Target, a YDG domain-containing protein from Diabrotica: MRFKSRYQLSAAGVHRPLLNFVHAGRDESAFSIILQGNNKMDCGDEFFYVCDDMYKKARARYEAEGNKGMITVALTGNNLALARSCYAELNPRGAQSAQDWQAGLPVRVVRCPHKKQESTVSPNDGYRYDGIYKVVSYTVDVSEGFPVYSFFLRRDDPEPAPWHENGIEYNVIVSILNSQ

Starting binder, a nanobody (VHH), numbered sequentially along its chain: EVQLLESGGGLVQAGDSLRLSCAASGRDVGMHAMGWFRQAPGKEREFVAAITAVLGNTYYADSVKGRFTISRDNAKNTVYLQMNSLKPEDTAIYYCAASPVFDFENYYSESAFDYWGQGTQVTVSS

The two are predicted to dock like this:
């Protein structure tokens, strides 16, 4: 299912925000995300996700505080919303759902292109709804001197993905992840 | 569950190089942070090196910086420890470790890792 604009995507109820790449209500889990084509860790059925707005906020705060001192981590904003989608007790230092990953809350995933196309599964134009994913785990790593949350999502949707219908097999996707 | 099997240990002379391998199996092993610890006779197990799953950032104990390099080959689900300029004080049993969650504040502790291998002996003679 493909949309030409953010307005059409929002009107269909697939991803309601017109500007933000994460949709979540106050004190709720993430309902949907937009995954841009510049994500080289996107293998279709599985991907790592970093919230762009949260990355920019973390960088701005680190610079405003003089690039000094101990890195402080906290689950706030869209990072907290995505962490709530994981079937695990909230943990600012990361968590995993292990074998219970399918019990997580559903996240609608939309893919779109980027000027710097890195993903092998992103569409060439427009916005494509690619189904329901679950947050399997999340962790904190350091990027350019400040902490960044990374969320691991796995597809949990009974409908075939677009790359499945094109003859792309799950083994090829797993092989790409393992070849990192 | 994750299973880890180290290999590549042996007896070498001071100044030599050695490469350890850790074969990992189990669900989502490619998504795990991986580490190496070592334990010399009569000493506590100590951190050597770690590599994160997402960014591939590496972390090293001060005693091995510049001499040891951790790397991973996700196609083979294998993590490596390249040990150059070996010294007698590097003599230890080397253990591979894994965790789906990397603790950037506590990665030097055994408690930061959930899964462990059986270890491989490295002996460095003078």
């Amino acid at each position: 299912m493909r949309f030409k604009s953010r307005y059409q995507l929002s009107a269909a109820g697939v991803h309601r925000p017109l500007l933000n790449f994460v949709h979540a209500g106050r004190d709720e889990s993430a309902f949907s995300i937009i995954l841009q084509g510049n994500n080289k860790m996107d293998c279709g059925d599985e991907f790592f996700y970093v919230c762009d707005d949260m990355y920019k906020k973390a960088r701005a705060r680190y610079e405003a505080e003089g690039n000094k001192g101990m890195i402080t981590v906290a689950l706030t904003g869209n990072n907290l919303a995505l962490a709530r989608s994981c079937y695990a007790e909230l943990n600012p230092r990361g968590a995993q759902s292990a074998q219970d990953w399918q019990a997580g809350l559903p996240v609608r995933v939309v893919r779109c292109p980027h000027k710097k196309q890195e993903s092998t599964v992103s569409p060439n134009d427009g916005y494509r709804y690619d189904g329901i994913y679950k947050v399997v785990s999340y962790t904190v790593d350091v990027s350019e001197g400040f902490p960044v949350y990374s969320f691991f999502l796995r597809r949990d949707d009974p409908e075939p993905a677009p790359w499945h219908e094109n003859g792309i097999e799950y083994n090829v996707i797993v092989s790409i992840l393992n070849s990192q | 569950e994750v299973q880890l099997l180290e290999s590549g240990g042996g007896l070498v002379q001071a100044g030599d190089s050695l490469r350890l391998s850790c074969a990992a199996s189990g669900r989502d092993v490619g998504m795990h942070a991986m580490g190496w610890f070592r334990q010399a006779p009569g000493k506590e197990r100590e951190f050597v090196a770690a590599i994160t799953a997402v960014l591939g950032n590496t972390y090293y104990a001060d005693s091995v910086k510049g001499r040891f390099t951790i790397s991973r080959d996700n196609a083979k689900n294998t993590v490596y420890l390249q040990m150059n300029s070996l010294k007698p004080e590097d003599t230890a049993i080397y253990y591979c470790a894994a965790s789906p969650v990397f603790d950037f504040e506590n990665y030097y502790s055994e408690s930061a890792f959930d899964y462990w291998g059986q270890g491989t002996q490295v002996t460095v003679s003078s």

The site lay mainly on the target's β-strands, with a neighboring loop running from Arg93 to Gln96. In the binder's CDR1, Asp28 paired with target Arg154, and Met31 rested on target Phe48 and Phe152. CDR2 gathered around target Asp141, while CDR3 met the loop and the strand carrying target Thr139. All structures and outcomes here were computed, so every statement about binding is a prediction from a modeled interface, not a measurement.

## Step 1: Positions 27, 52, 101 and 103

Replacing arginine 27 with leucine, threonine 52 with asparagine, valine 101 with phenylalanine and aspartate 103 with tyrosine ranked worse than the starting baseline. The variant had no reliable placement on the target. Binder Thr52 had hydrogen-bonded to target Asp141, Val101 had lain against the target loop, and Asp103 had formed a salt bridge with target Arg93. Tyrosine could not supply that charge, but no single replacement could be blamed.

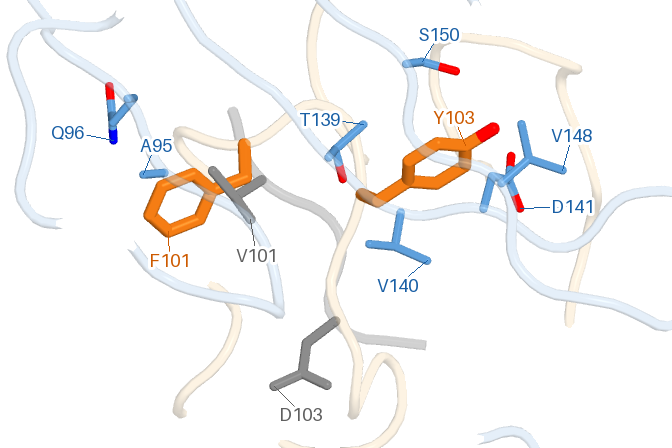
Binder Phe101 and Tyr103 overlaid on the earlier pose near target Ala95, Gln96 and Thr139, with old side chains gray, new ones orange and target residues blue. Throughout, dashed lines are the polar contacts of just the one model drawn; some don't hold up in repeat predictions, and the text doesn't count them.

## Step 2: Position 27

Arginine 27 to lysine was expected to reduce affinity. Binder Arg27 had sat near the like charge of target Arg154. Lysine kept the positive charge, yet the complex became uncertain, a result the old contact did not explain.

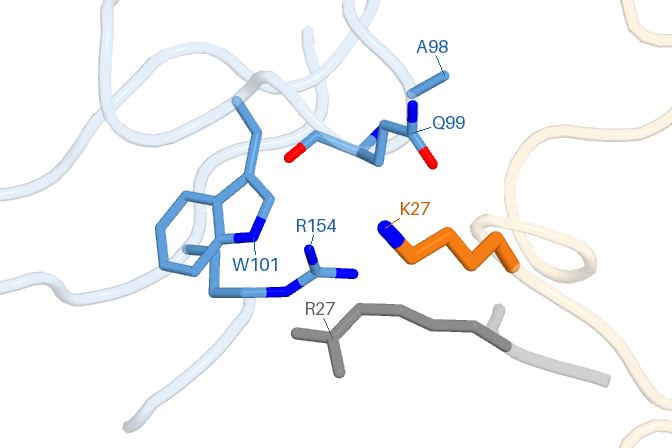
Arginine 27 to lysine, with target Ala98, Trp101 and Arg154.

## Step 3: Position 101

Valine 101 to proline scored below the baseline. The valine had fitted against target Gly94, Ala95 and Gln96, whereas the variant found no dependable pose. Proline restricts the backbone and may have distorted CDR3, where neighboring Phe102 made a backbone hydrogen bond to target Thr139.

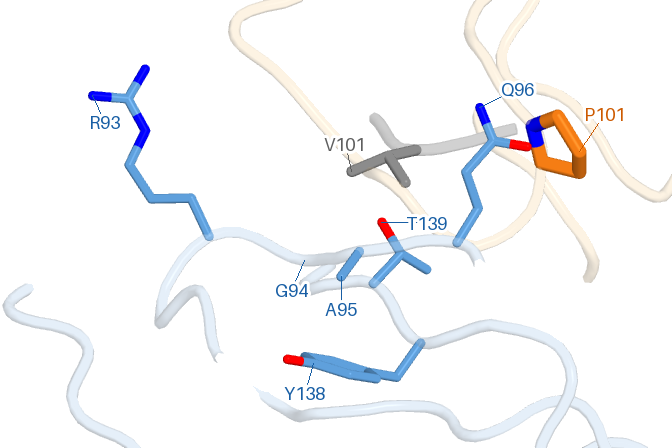
Valine 101 to proline, overlaid on the earlier pose beside target Gly94, Ala95 and Gln96.

## Step 4: Position 55

Leucine 55 to lysine was predicted to be deleterious. The leucine had leaned on target Asp141, and although lysine might have paired with that acid, no convincing complex emerged. The position probably needed nonpolar surface more than an opposite charge.

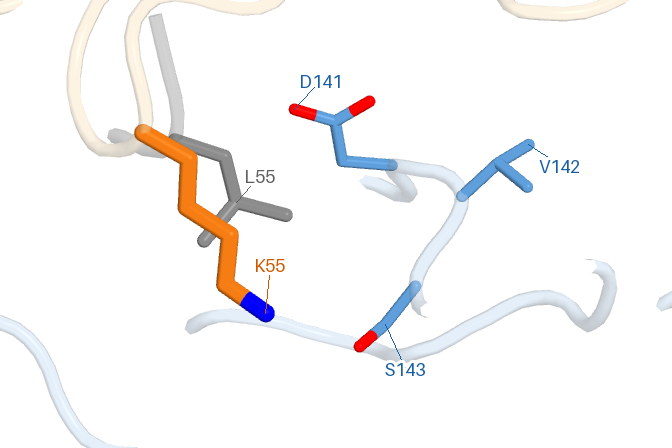
Leucine 55 to lysine, overlaid on the earlier pose beside target Asp141, Val142 and Ser143.

## Step 5: Position 52

Threonine 52 to glutamine ranked worse. The threonine had both touched and hydrogen-bonded to target Asp141, while the variant could not be placed with confidence. Glutamine also donates hydrogen bonds, but was perhaps too long for this close approach.

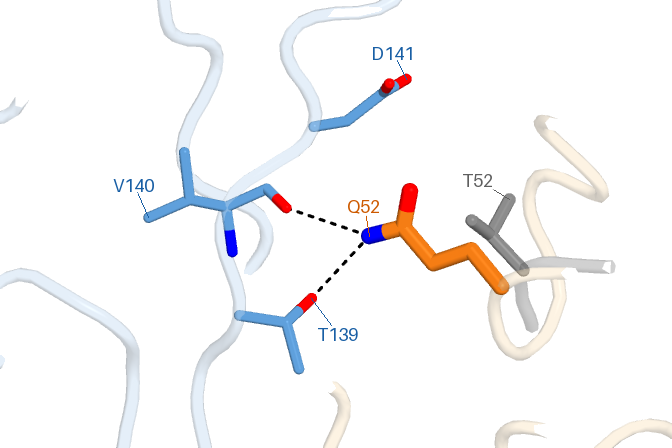
Threonine 52 to glutamine, with target Thr139, Val140 and Asp141.

## Step 6: Position 57

Asparagine 57 to aspartate brought a predicted loss. The asparagine had hydrogen-bonded to target Asp141 and to the backbone of target Val142, and without it the pose was unresolved. Aspartate has nearly the same shape, but it lacks the amide donor and would likely repel Asp141.

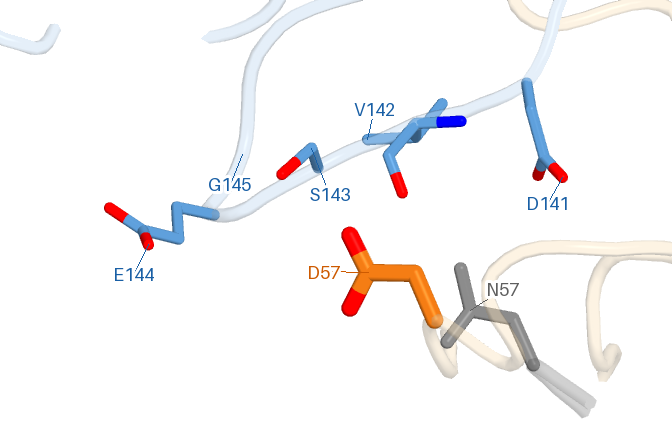
Asparagine 57 to aspartate, with target Asp141, Val142 and Glu144.

## Step 7: Position 55

Leucine 55 to phenylalanine was expected to enhance affinity greatly. Where leucine had reached only target Asp141, phenylalanine also covered target Val142, Ser143 and Val148, and it added a backbone hydrogen bond with Asp141. The broad ring apparently suited this partly nonpolar patch. Phe55 was carried into the new baseline.

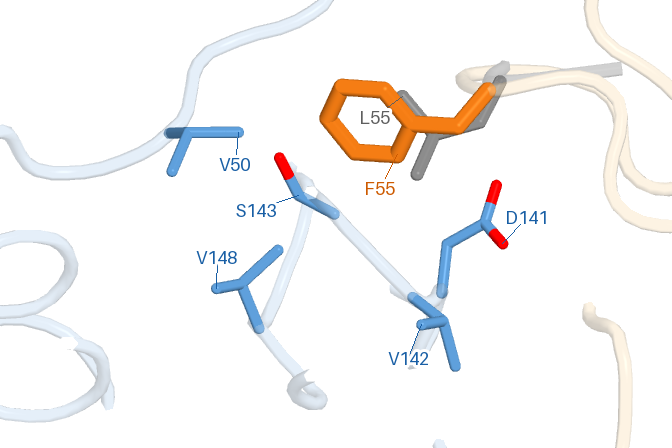
Leucine 55 to phenylalanine, with target Asp141, Val142, Ser143 and Val148.

## Step 8: Position 57

Asparagine 57 to aspartate, now alongside Phe55, scored far below the baseline. Asn57 had retained its hydrogen bonds to target Asp141 and Val142, and the variant again lacked a credible pose. The added packing nearby evidently could not offset exchanging a donor for an acid.

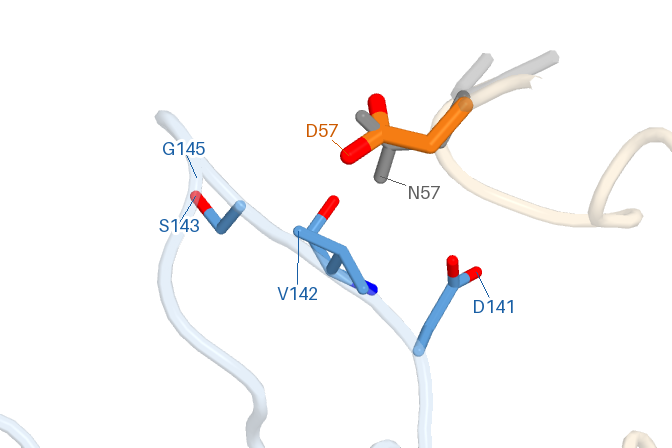
Asparagine 57 to aspartate, with target Asp141, Val142 and Ser143.

## Step 9: Position 100

Proline 100 to serine was predicted to be deleterious. Serine kept proline's contact with target Gln96 and added a hydrogen bond to it. However, packing disappeared between binder Arg27 and target Arg154, binder Asp28 and target Phe152, and binder Val101 and Gln96. Proline's rigidity may have been worth more than the extra bond.

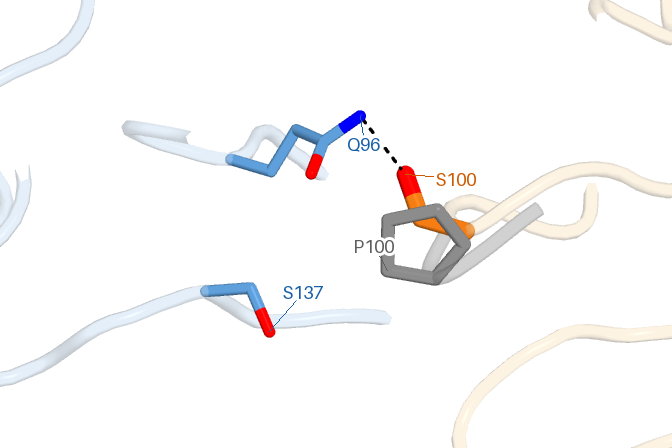
Proline 100 to serine, with target Gln96 and Ser137.

## Step 10: Position 31

Methionine 31 to tyrosine yielded a predicted gain. Tyrosine preserved the contacts with target Phe48 and Phe152 and extended to target Val136, plausibly because its ring covered more of this hydrophobic surface. Binder Asp28 lost both its packing on Phe152 and its unfavorable proximity to target Glu46, and binder Val101 lost contact with target Gln96. Tyr31 joined the baseline.

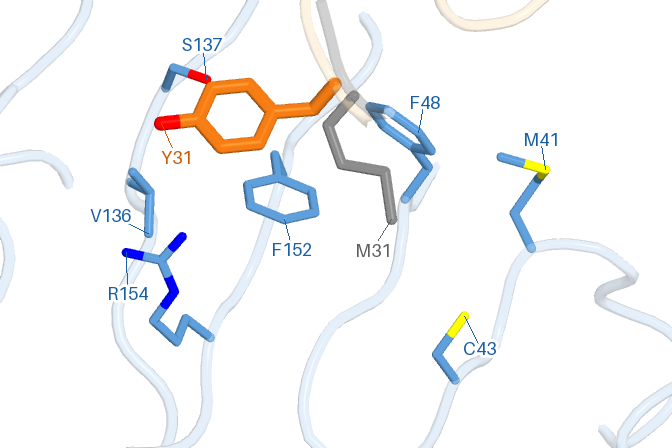
Methionine 31 to tyrosine, with target Phe48, Val136 and Phe152.

## Step 11: Position 106

Asparagine 106 to arginine was predicted to be neutral. The asparagine had made no lasting target contact, and arginine only grazed target Arg93, consistent with a peripheral position. Elsewhere, binder Val101 regained target Gln96, while binder Asp28 returned near the like charge of target Glu46. The baseline was unchanged.

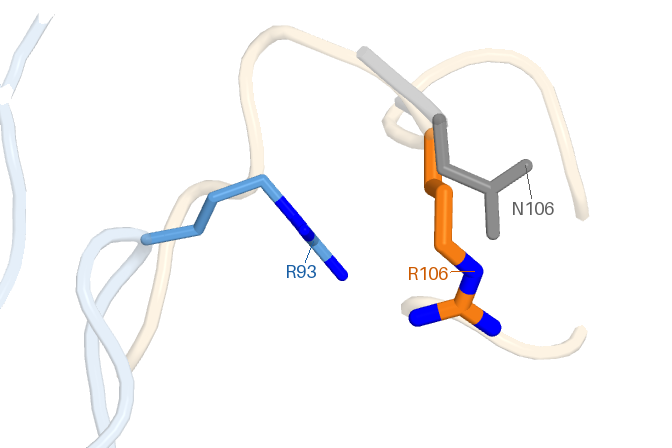
Asparagine 106 to arginine, with target Arg93.

## Step 12: Positions 30, 33, 104 and 106

Together, glycine 30 to serine, alanine 33 to serine, phenylalanine 104 to tyrosine and asparagine 106 to arginine scored above the baseline. Gly30 had brushed target Phe48, and Ser30 lightly touched target Glu46 and Phe152 as well. Position 33 made no persistent contact either way. Tyr104 kept target Val140 but exchanged target Asp141 and Val142 for Met70, and Arg106 lay near the like charge of target Arg93.

Elsewhere, binder Arg27 gained a backbone hydrogen bond with target Arg154, and binder Tyr31 hydrogen-bonded to target Gln96, while binder Asp114 lost its bond to that residue. Arg106 alone had been neutral, so the gain probably involved the other replacements, though none was isolated. All four were carried forward.

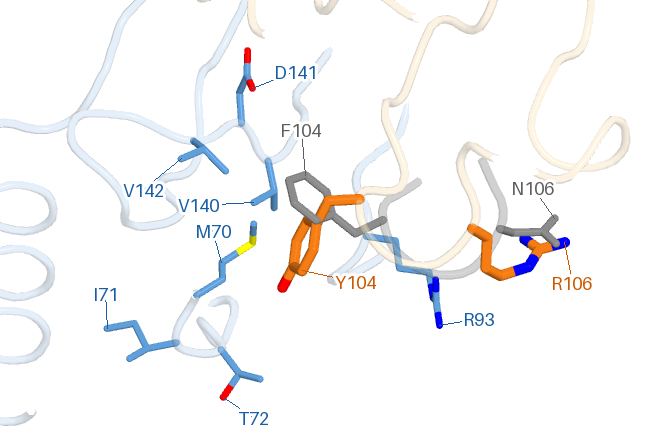
Phenylalanine 104 to tyrosine and asparagine 106 to arginine, with target Met70, Arg93 and Val140.

## Step 13: Positions 27, 55, 100 and 101

The combination of arginine 27 to alanine, phenylalanine 55 to arginine, proline 100 to tyrosine and valine 101 to tyrosine ranked far worse. No trustworthy pose remained. Binder Arg27 had lain against target Trp101 and Arg154, which alanine would struggle to reach. The ring at 55 was gone, and two bulky residues replaced compact ones against target Gly94 to Gln96. Any of these could have contributed.

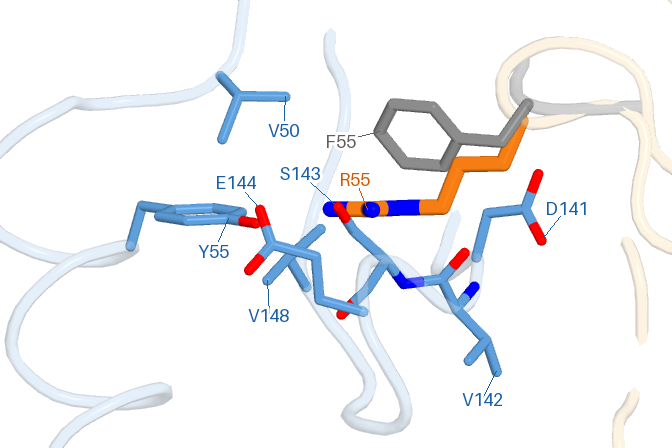
Phenylalanine 55 to arginine, overlaid on the earlier pose beside target Asp141, Val142 and Val148.

## Step 14: Position 55

Phenylalanine 55 to leucine was expected to reduce affinity sharply. Leucine still touched target Asp141 and Val148, but lost target Val142, Ser143 and the backbone hydrogen bond. CDR1 contacts shifted too: binder Tyr31 traded target Val136 and its Gln96 bond for Met41 and Glu46, and binder Arg27 lost its bond with target Arg154. This reversal suggested that the ring helped seat the whole binder.

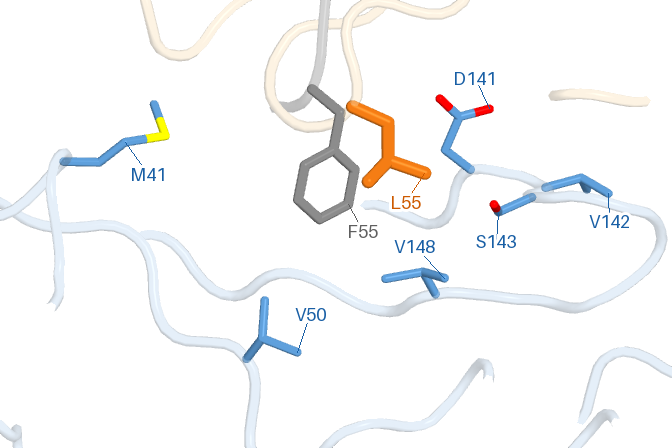
Phenylalanine 55 to leucine, with target Asp141, Val142, Ser143 and Val148.

## Step 15: Position 28

Aspartate 28 to serine resulted in a predicted loss. The salt bridge with target Arg154 vanished, and the uncharged serine found no stable partner. Binder Arg27 gained a salt bridge with target Glu46 but lost its backbone bond with Arg154, and binder Tyr31 let go of target Gln96 and Val136. Added CDR3 packing did not compensate, suggesting that the acid had anchored CDR1.

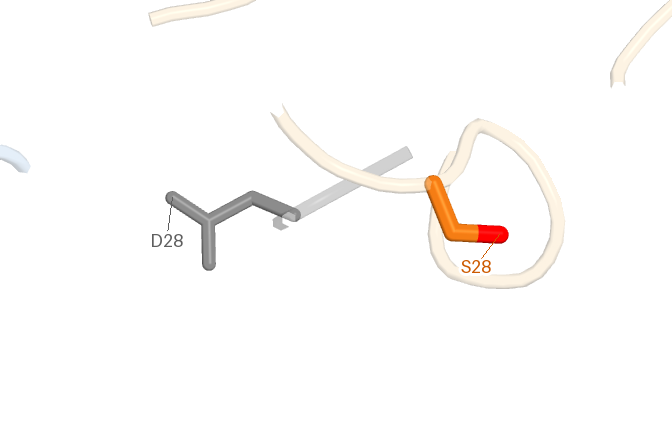
Aspartate 28 to serine, with the old binder overlaid on the new pose and no target residue close enough to draw.

## Step 16: Position 55

Phenylalanine 55 to threonine scored far below the baseline. The ring had spanned target Asp141 to Ser143 and Val148, whereas the variant had no well-defined pose. Threonine was probably too small and polar to cover that patch.

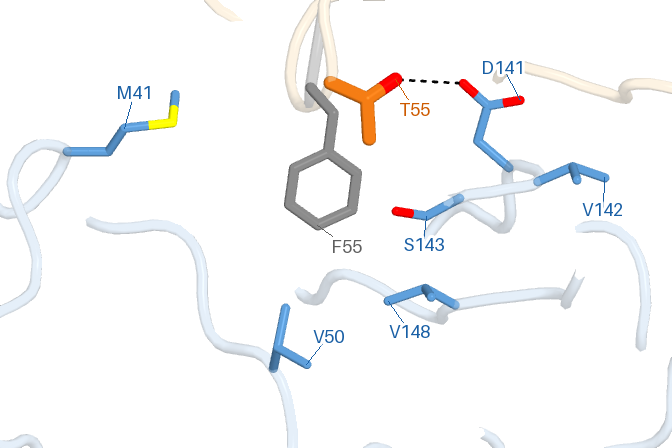
Phenylalanine 55 to threonine, with target Asp141, Val142, Ser143 and Val148.

## The design and its target

The best design came from step 12 and carried Ser30, Tyr31, Ser33, Phe55, Tyr104 and Arg106. It ranked far better than the start, with a confidently modeled interface.

Its sequence: EVQLLESGGGLVQAGDSLRLSCAASGRDVSYHSMGWFRQAPGKEREFVAAITAVFGNTYYADSVKGRFTISRDNAKNTVYLQMNSLKPEDTAIYYCAASPVFDYERYYSESAFDYWGQGTQVTVSS

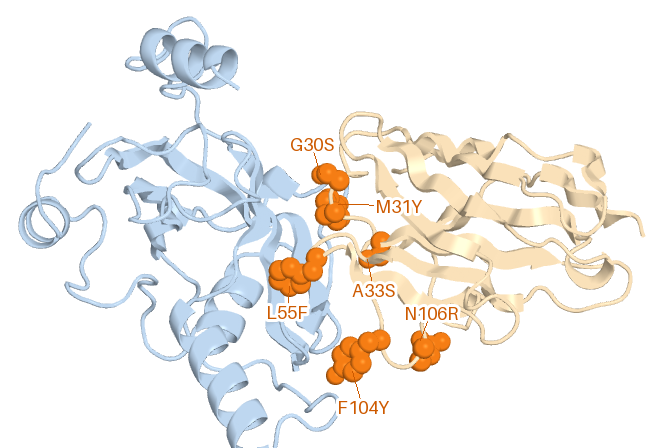
The whole complex, with the target pale blue, the binder pale orange and side chains that differ from the start as orange spheres.

The predictions favored aromatic side chains at two binder positions. Phe55, beside target Val142 and Val148, mattered most clearly, and Tyr31 covered target Phe48, Val136 and Phe152. Around target Asp141 they favored compact, neutral hydrogen-bond donors, Thr52 and Asn57. Target Arg154 was best met by binder Asp28, with Arg27 retained beside it.

Along the target loop, the predictions favored keeping binder Pro100 and Val101. Binder Asp103 and Glu105 formed salt bridges with target Arg93, though neither was tested alone, and the individual value of Ser30, Ser33 and Tyr104 remained unknown.

The predictions argued against smaller or charged residues at 55, an acid at 57, a longer side chain at 52, lysine at 27 and removal of the charge at 28. They also disfavored losing the proline at 100 or introducing one at 101.